# Reshaping a nanobody against a RelE/ParE family toxin

The target is a RelE/ParE family toxin from a type II toxin-antitoxin system of Gammaproteobacteria. The site lies mostly on its helices and mixes aromatic, aliphatic and charged side chains. The binder is a 125-residue nanobody with three binding loops, CDR1, CDR2 and CDR3.

Target sequence: MATLILHPEAEDDLERIWRLDRWAASRLIALLEEFEGNEGLLDRLSQNFFHREPPGQFDVQYWIEVRDTGRNVFRLKVWDANDQLLPYRVIYAYKPIEDEYHILAIAPREWDYDLEHKLSKRILQAYDEL

Starting nanobody: QVQLVETGGGLVQTGGSLRLSCKASGRYLFSYDMGWFRQAPGKERDFVAKIDSVDGSTTYADSVKGRFTISRDNASNMVYLLMNNLKPEDTAVYYCAAEFGLLPGGTSPSDFDYWGQGTQVTVSS

All structures and binding changes here are computed, and none has been checked by experiment. Residues are numbered sequentially along each chain, not by an antibody scheme. Each round makes one or more replacements in the running best, which at first is the starting nanobody.

## Round 1: D113E

Should we worry that D113E might harm binding? No, it is predicted to enhance it, and the variant becomes the running best.

The replacement lengthens an acidic CDR3 side chain by one carbon. Neither Asp113 nor Glu113 keeps in touch with the target, so the contacts do not explain the gain.

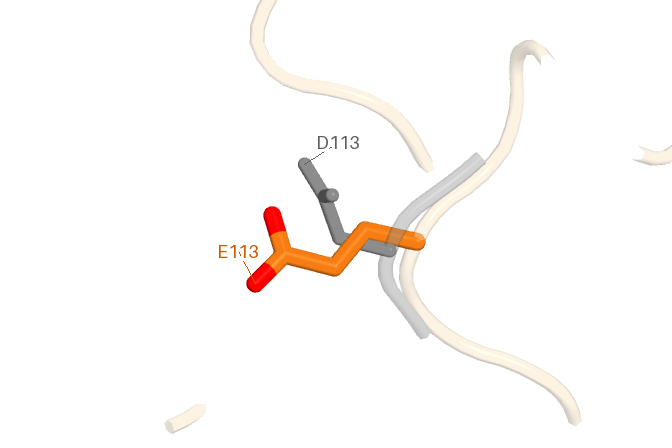
D113E, with no target residue near enough to draw; close-ups show the old side chain in gray, the new in orange and target residues in blue. Only one of the repeated predictions is pictured each time, with dashes for its possible hydrogen bonds; the text counts only contacts that most of the models share.

## Round 2: F30M, V54I and F100Q

Does the variant with F30M, V54I and F100Q outperform the running best? No, it is predicted to bind far worse and is dropped.

The binder's Phe30, Val54 and Phe100, one from each loop, all lie against target Trp18. Phe30 also reaches the target's Glu11, Leu14, Glu15 and Ile29. The variant cannot be placed reliably. Losing two aromatic rings around Trp18 is a plausible cause, though no single replacement can be blamed.

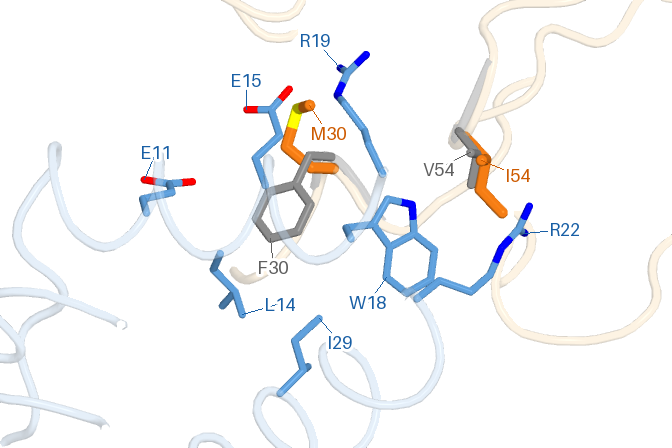
F30M and V54I, laid onto the earlier pose, near target Leu14, Trp18, Arg22 and Ile29.

## Round 3: L102I, L103F and T107I

What do L102I, L103F and T107I do to affinity? They leave predicted affinity about the same and are not kept.

In CDR3, Ile102 meets target Arg22, Trp23 and Ser26, as its isomer leucine does. Phe103 loses the contact that Leu103 has with target Trp23, while binder Phe100 gains one with target Ile29. Position 107 stays out of the interface. These small shifts may offset one another.

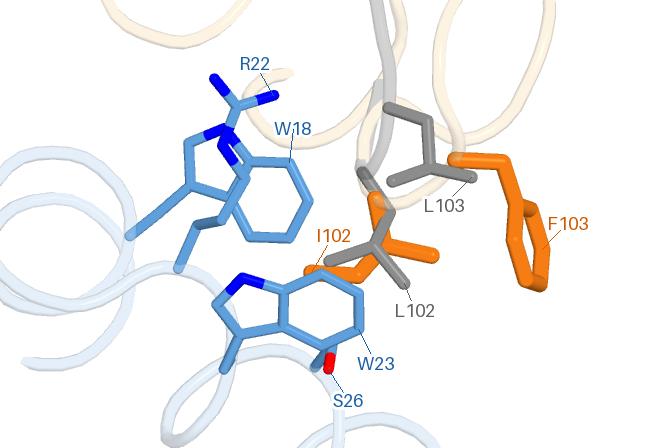
L102I and L103F beside target Trp18, Arg22, Trp23 and Ser26.

## Round 4: V54R

In the model, does V54R tighten or loosen the complex? Neither; the modelled complex is about as tight, and the running best stands.

Val54 in CDR2 touches target Trp18 and Arg22. Arg54 keeps only the Arg22 contact and brings two positive charges close together. That looks unfavorable, but flexible arginines may be able to turn their charges toward water.

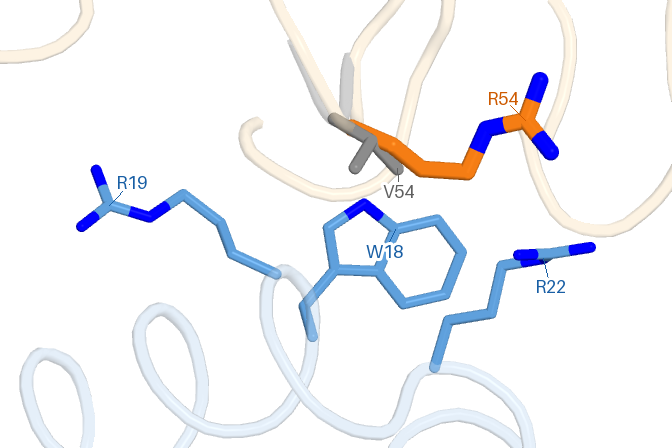
V54R with target Trp18, Arg19 and Arg22.

## Round 5: Y28F, S53M and L102M

Is there reason to fear that Y28F, S53M and L102M hurt binding? Yes, binding is predicted to worsen, so they are set aside.

The hydroxyls of binder Tyr28 and Ser53 form hydrogen bonds with target Glu36 and Trp18, respectively, and Leu102 rests against target Arg22, Trp23 and Ser26. The variant has no dependable placement. Removing both hydroxyls may be the cost, although Met102 could contribute.

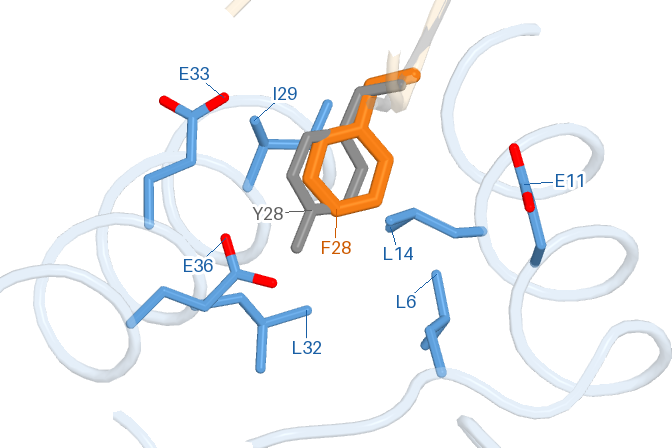
Y28F among target Leu6, Leu14, Ile29, Leu32, Glu33 and Glu36.

## Round 6: F30K, S31I and G101Y

Does a nanobody carrying F30K, S31I and G101Y beat the running best? No, its predicted binding falls far short, and it is discarded.

Binder Phe30 and Ser31 both touch target Trp18, and the backbone of Gly101 hydrogen-bonds to target Arg22. How the variant sits is uncertain. Lysine would bring charge to a largely nonpolar patch, and the two bulkier residues could crowd their neighbors, but these effects cannot be separated.

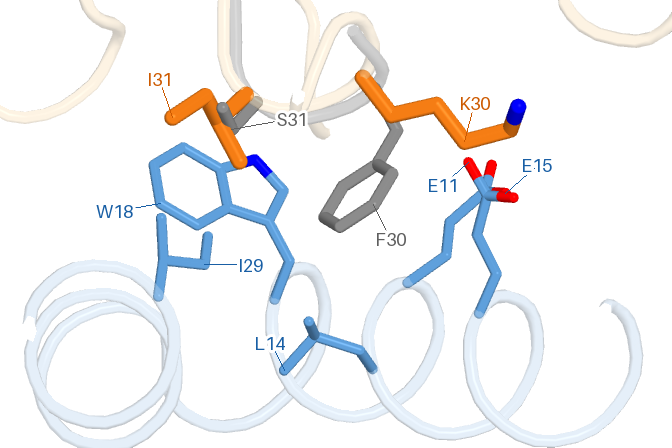
F30K and S31I, overlaid on the earlier pose, with target Leu14, Glu15, Trp18 and Ile29.

## Round 7: Y28V

How does Y28V affect affinity? It lowers predicted affinity sharply, so Tyr28 stays.

This CDR1 tyrosine nestles among target Leu6, Leu14, Ile29, Leu32 and Glu33 and hydrogen-bonds to Glu36. With valine, the model finds no convincing arrangement. Being hydrophobic is apparently not enough: valine is probably too short to fill the space, and it has no hydroxyl.

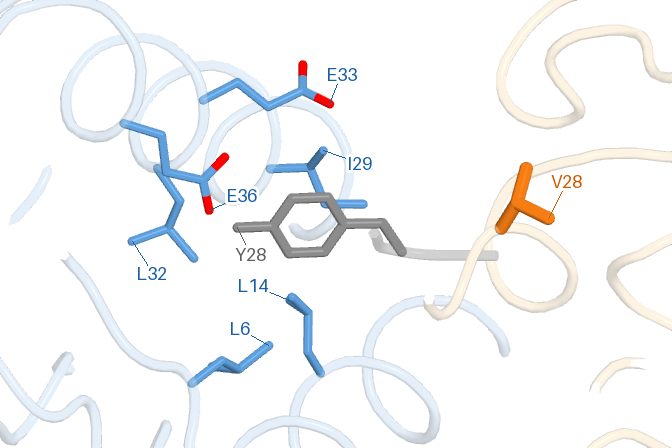
Y28V, laid onto the earlier pose, among target Leu6, Leu14, Ile29, Leu32 and Glu36.

## Round 8: Y28I, G101M and L102Y

Do Y28I, G101M and L102Y tighten or loosen the modelled complex? Neither; predicted binding is similar, and they are not carried forward.

The nanobody, however, sits differently. Ile28 gives up the contacts of Tyr28. Met101 lies against target Arg16 and Leu20, whereas Gly101 bonds to Arg22. Tyr102 leaves the leucine's patch for target Asp13, Arg16 and Pro108, with a backbone hydrogen bond to Arg122. The tie therefore does not show that the original interface tolerates these replacements.

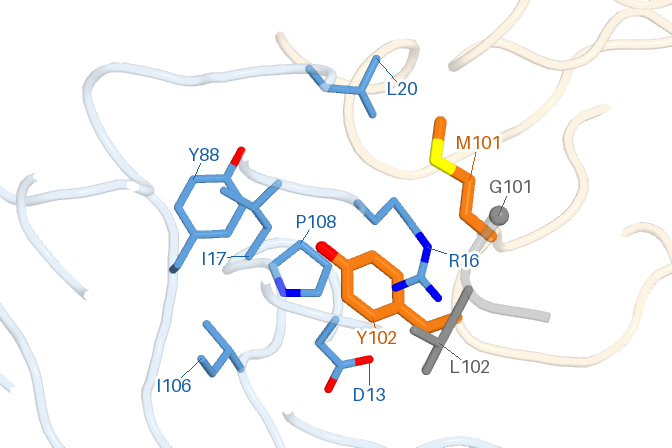
L102Y and G101M, with the old binder laid onto the new pose, near target Asp13, Arg16, Leu20 and Pro108.

## Round 9: Y28K, F30R and S53V

Should we be concerned about binding with Y28K, F30R and S53V? Yes, it is predicted to become far weaker, and the running best is unchanged.

Binder Tyr28 and Phe30 both cover target Leu14 and Ile29, while Ser53 hydrogen-bonds to target Trp18. No trustworthy complex emerges for the variant. Despite nearby target glutamates, positive side chains probably substitute poorly for rings on this nonpolar surface, and the lost serine hydroxyl may add to the cost.

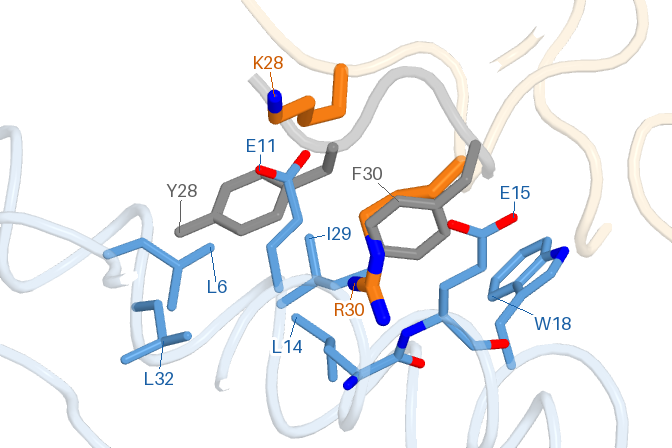
F30R and Y28K, overlaid on the earlier pose, with target Leu6, Glu11, Leu14, Trp18 and Ile29.

## Round 10: F100R

Does the F100R variant outperform the running best? Yes, it is predicted to bind better and takes its place.

Phe100 in CDR3 contacts target Trp18 and Ser26. Arg100 gives up Ser26, still lies along Trp18 and adds a salt bridge to target Glu33. Arginine likely suits this spot because its long side chain can preserve packing while its charged tip reaches an acid.

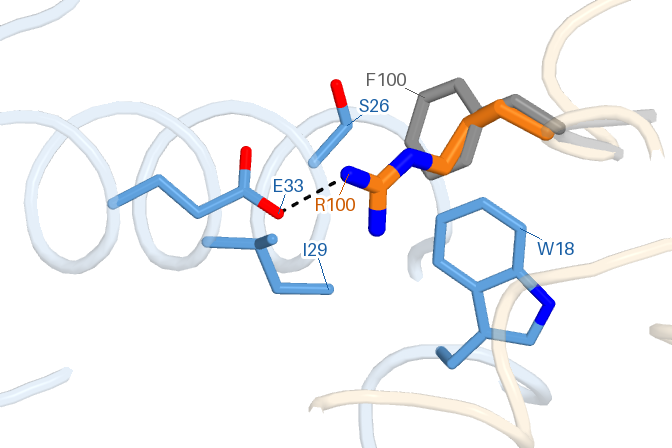
F100R with target Trp18, Ser26, Ile29 and Glu33.

## Round 11: L103Y

What does L103Y do to affinity? It leaves computed affinity essentially unchanged and is not adopted in this round.

Binder Leu103 only grazes target Trp23 in the running best, and Tyr103 rests against it more fully. Pairing two aromatic rings brings no clear predicted benefit by itself.

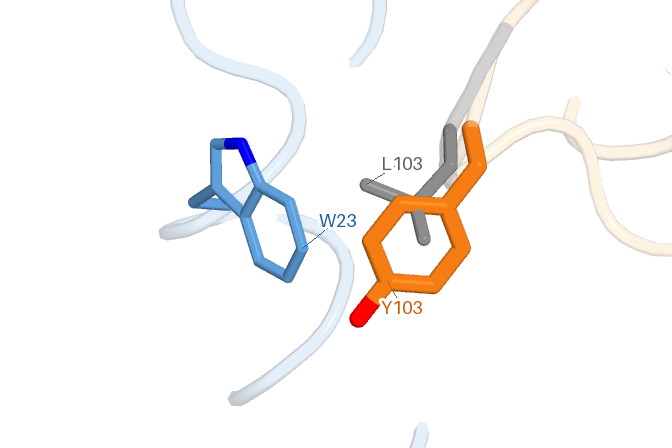
L103Y beside target Trp23.

## Round 12: L102T

In the model, does L102T tighten or loosen the complex? Neither; predicted binding holds about level, and Leu102 is retained.

Binder Leu102 now touches target Trp18 and Trp23, whereas the smaller, more polar threonine just brushes target Arg22. The contacts do not explain why the lost packing costs so little.

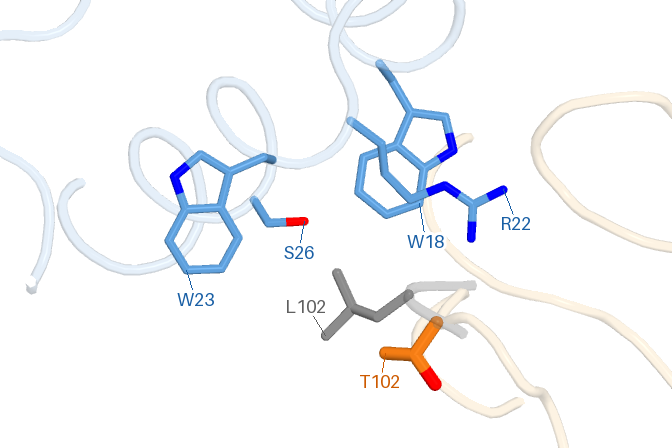
L102T near target Trp18, Arg22, Trp23 and Ser26.

## Round 13: R27L

Need we worry about binding with R27L? Yes, it is predicted to worsen greatly, so Arg27 remains.

This CDR1 arginine lies against target Glu36, forms a salt bridge with it and hydrogen-bonds to the backbone of target Leu4. The variant cannot be positioned with confidence. Leucine's side chain can make neither polar interaction, which probably accounts for the loss.

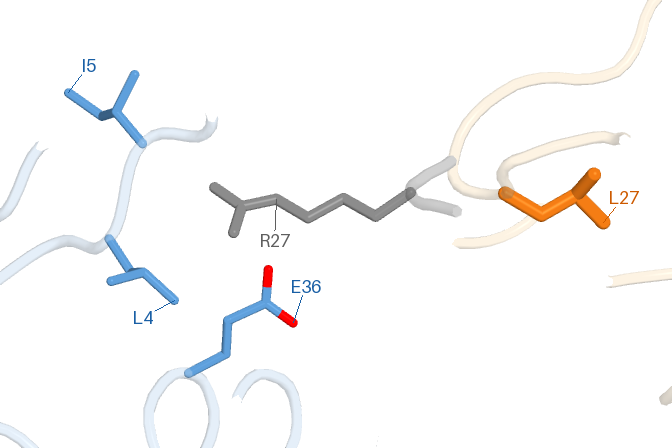
R27L, laid onto the earlier pose, near target Leu4, Ile5 and Glu36.

## Round 14: D52L, L103Y and G106R

Does the variant with D52L, L103Y and G106R surpass the running best? Yes, it is predicted to bind far better, and all three replacements are carried forward.

Tyr103 again turns a glancing contact with target Trp23 into a fuller one. The backbone hydrogen bond to target Arg22 passes from binder Gly101 to Leu102. Positions 52 in CDR2 and 106 in CDR3 make no lasting contact with the target before or after.

Since L103Y alone changes little, the gain seems to need at least one of the other two, perhaps through an effect on loop shape.

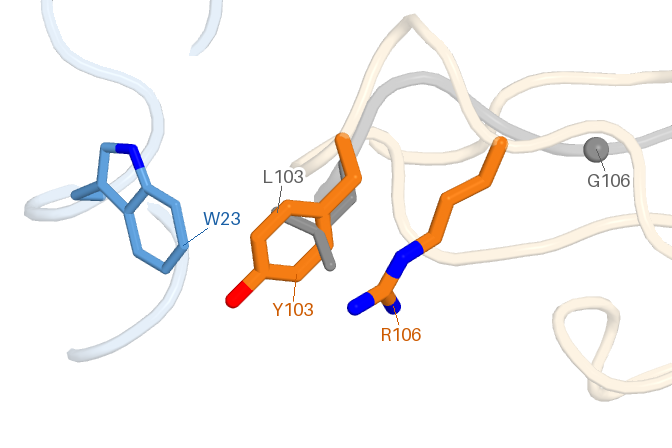
L103Y and G106R with target Trp23.

## Round 15: L102T

What does L102T do to affinity in this new background? It lowers predicted affinity and is rejected.

Binder Leu102 now fits against target Trp18, Arg22, Trp23 and Ser26. Thr102 keeps the backbone bond to Arg22 and the Trp23 contact, and it hydrogen-bonds to Ser26, but the other packing is lost. The contrast with round 12 suggests that leucine matters more once it is more fully engaged.

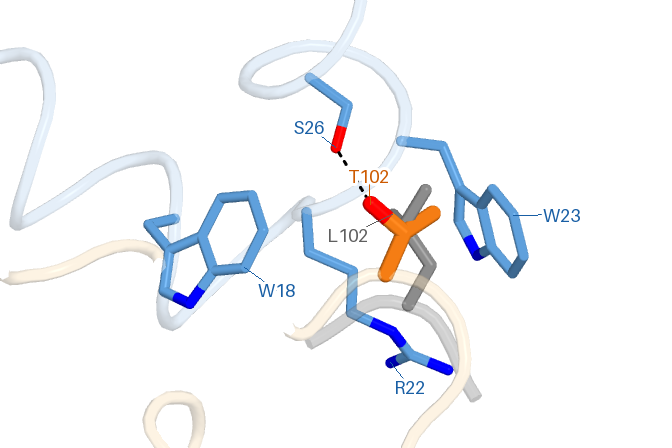
L102T among target Trp18, Arg22, Trp23 and Ser26.

## Round 16: S31D

Does S31D tighten or loosen the modelled complex? It loosens the modelled complex severely, so Ser31 is kept.

This small CDR1 residue sits against target Trp18, and with aspartate the nanobody's placement becomes unreliable. A larger, charged group is probably hard to accommodate beside the ring, where it would have to shed water.

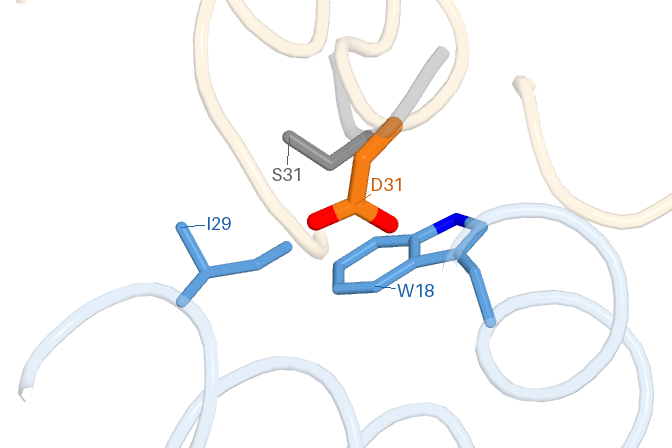
S31D, overlaid on the earlier pose, beside target Trp18 and Ile29.

## The design with D52L, F100R, L103Y, G106R and D113E

The overall best is the round 14 design. It is predicted to bind far better than the starting nanobody, and its interface is modelled with confidence.

Final sequence: QVQLVETGGGLVQTGGSLRLSCKASGRYLFSYDMGWFRQAPGKERDFVAKILSVDGSTTYADSVKGRFTISRDNASNMVYLLMNNLKPEDTAVYYCAAERGLYPGRTSPSDFEYWGQGTQVTVSS

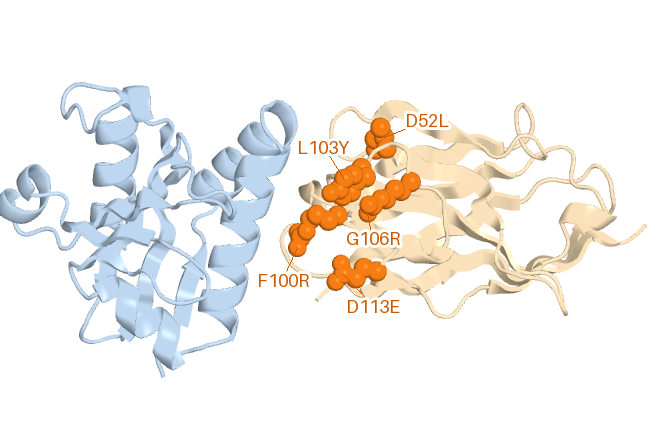
The whole final complex, with the target in pale blue, the binder in pale orange and side chains that differ from the start as orange spheres.

## What this target wants from a binder

The predictions favor an intact CDR1: Arg27 pairing with target Glu36, Tyr28 filling the nonpolar patch around target Leu14 and Ile29 while bonding to Glu36, and a small, neutral Ser31 beside target Trp18. The ring of binder Phe30 and the hydroxyl of Ser53 in CDR2 also look valuable, though neither is tested alone.

In CDR3, they favor arginine at 100 to span target Trp18 and Glu33, and leucine at 102 against target Trp18, Arg22, Trp23 and Ser26. Binder Tyr103 meets Trp23 but shows a predicted gain only in the company of Leu52 and Arg106. Those two and Glu113 suggest that positions outside the interface deserve attention too.

The predictions argue against shrinking Tyr28, making position 27 hydrophobic, placing an acid at 31 or trading the CDR1 rings for charges. They also favor retesting a neutral replacement once its surroundings change.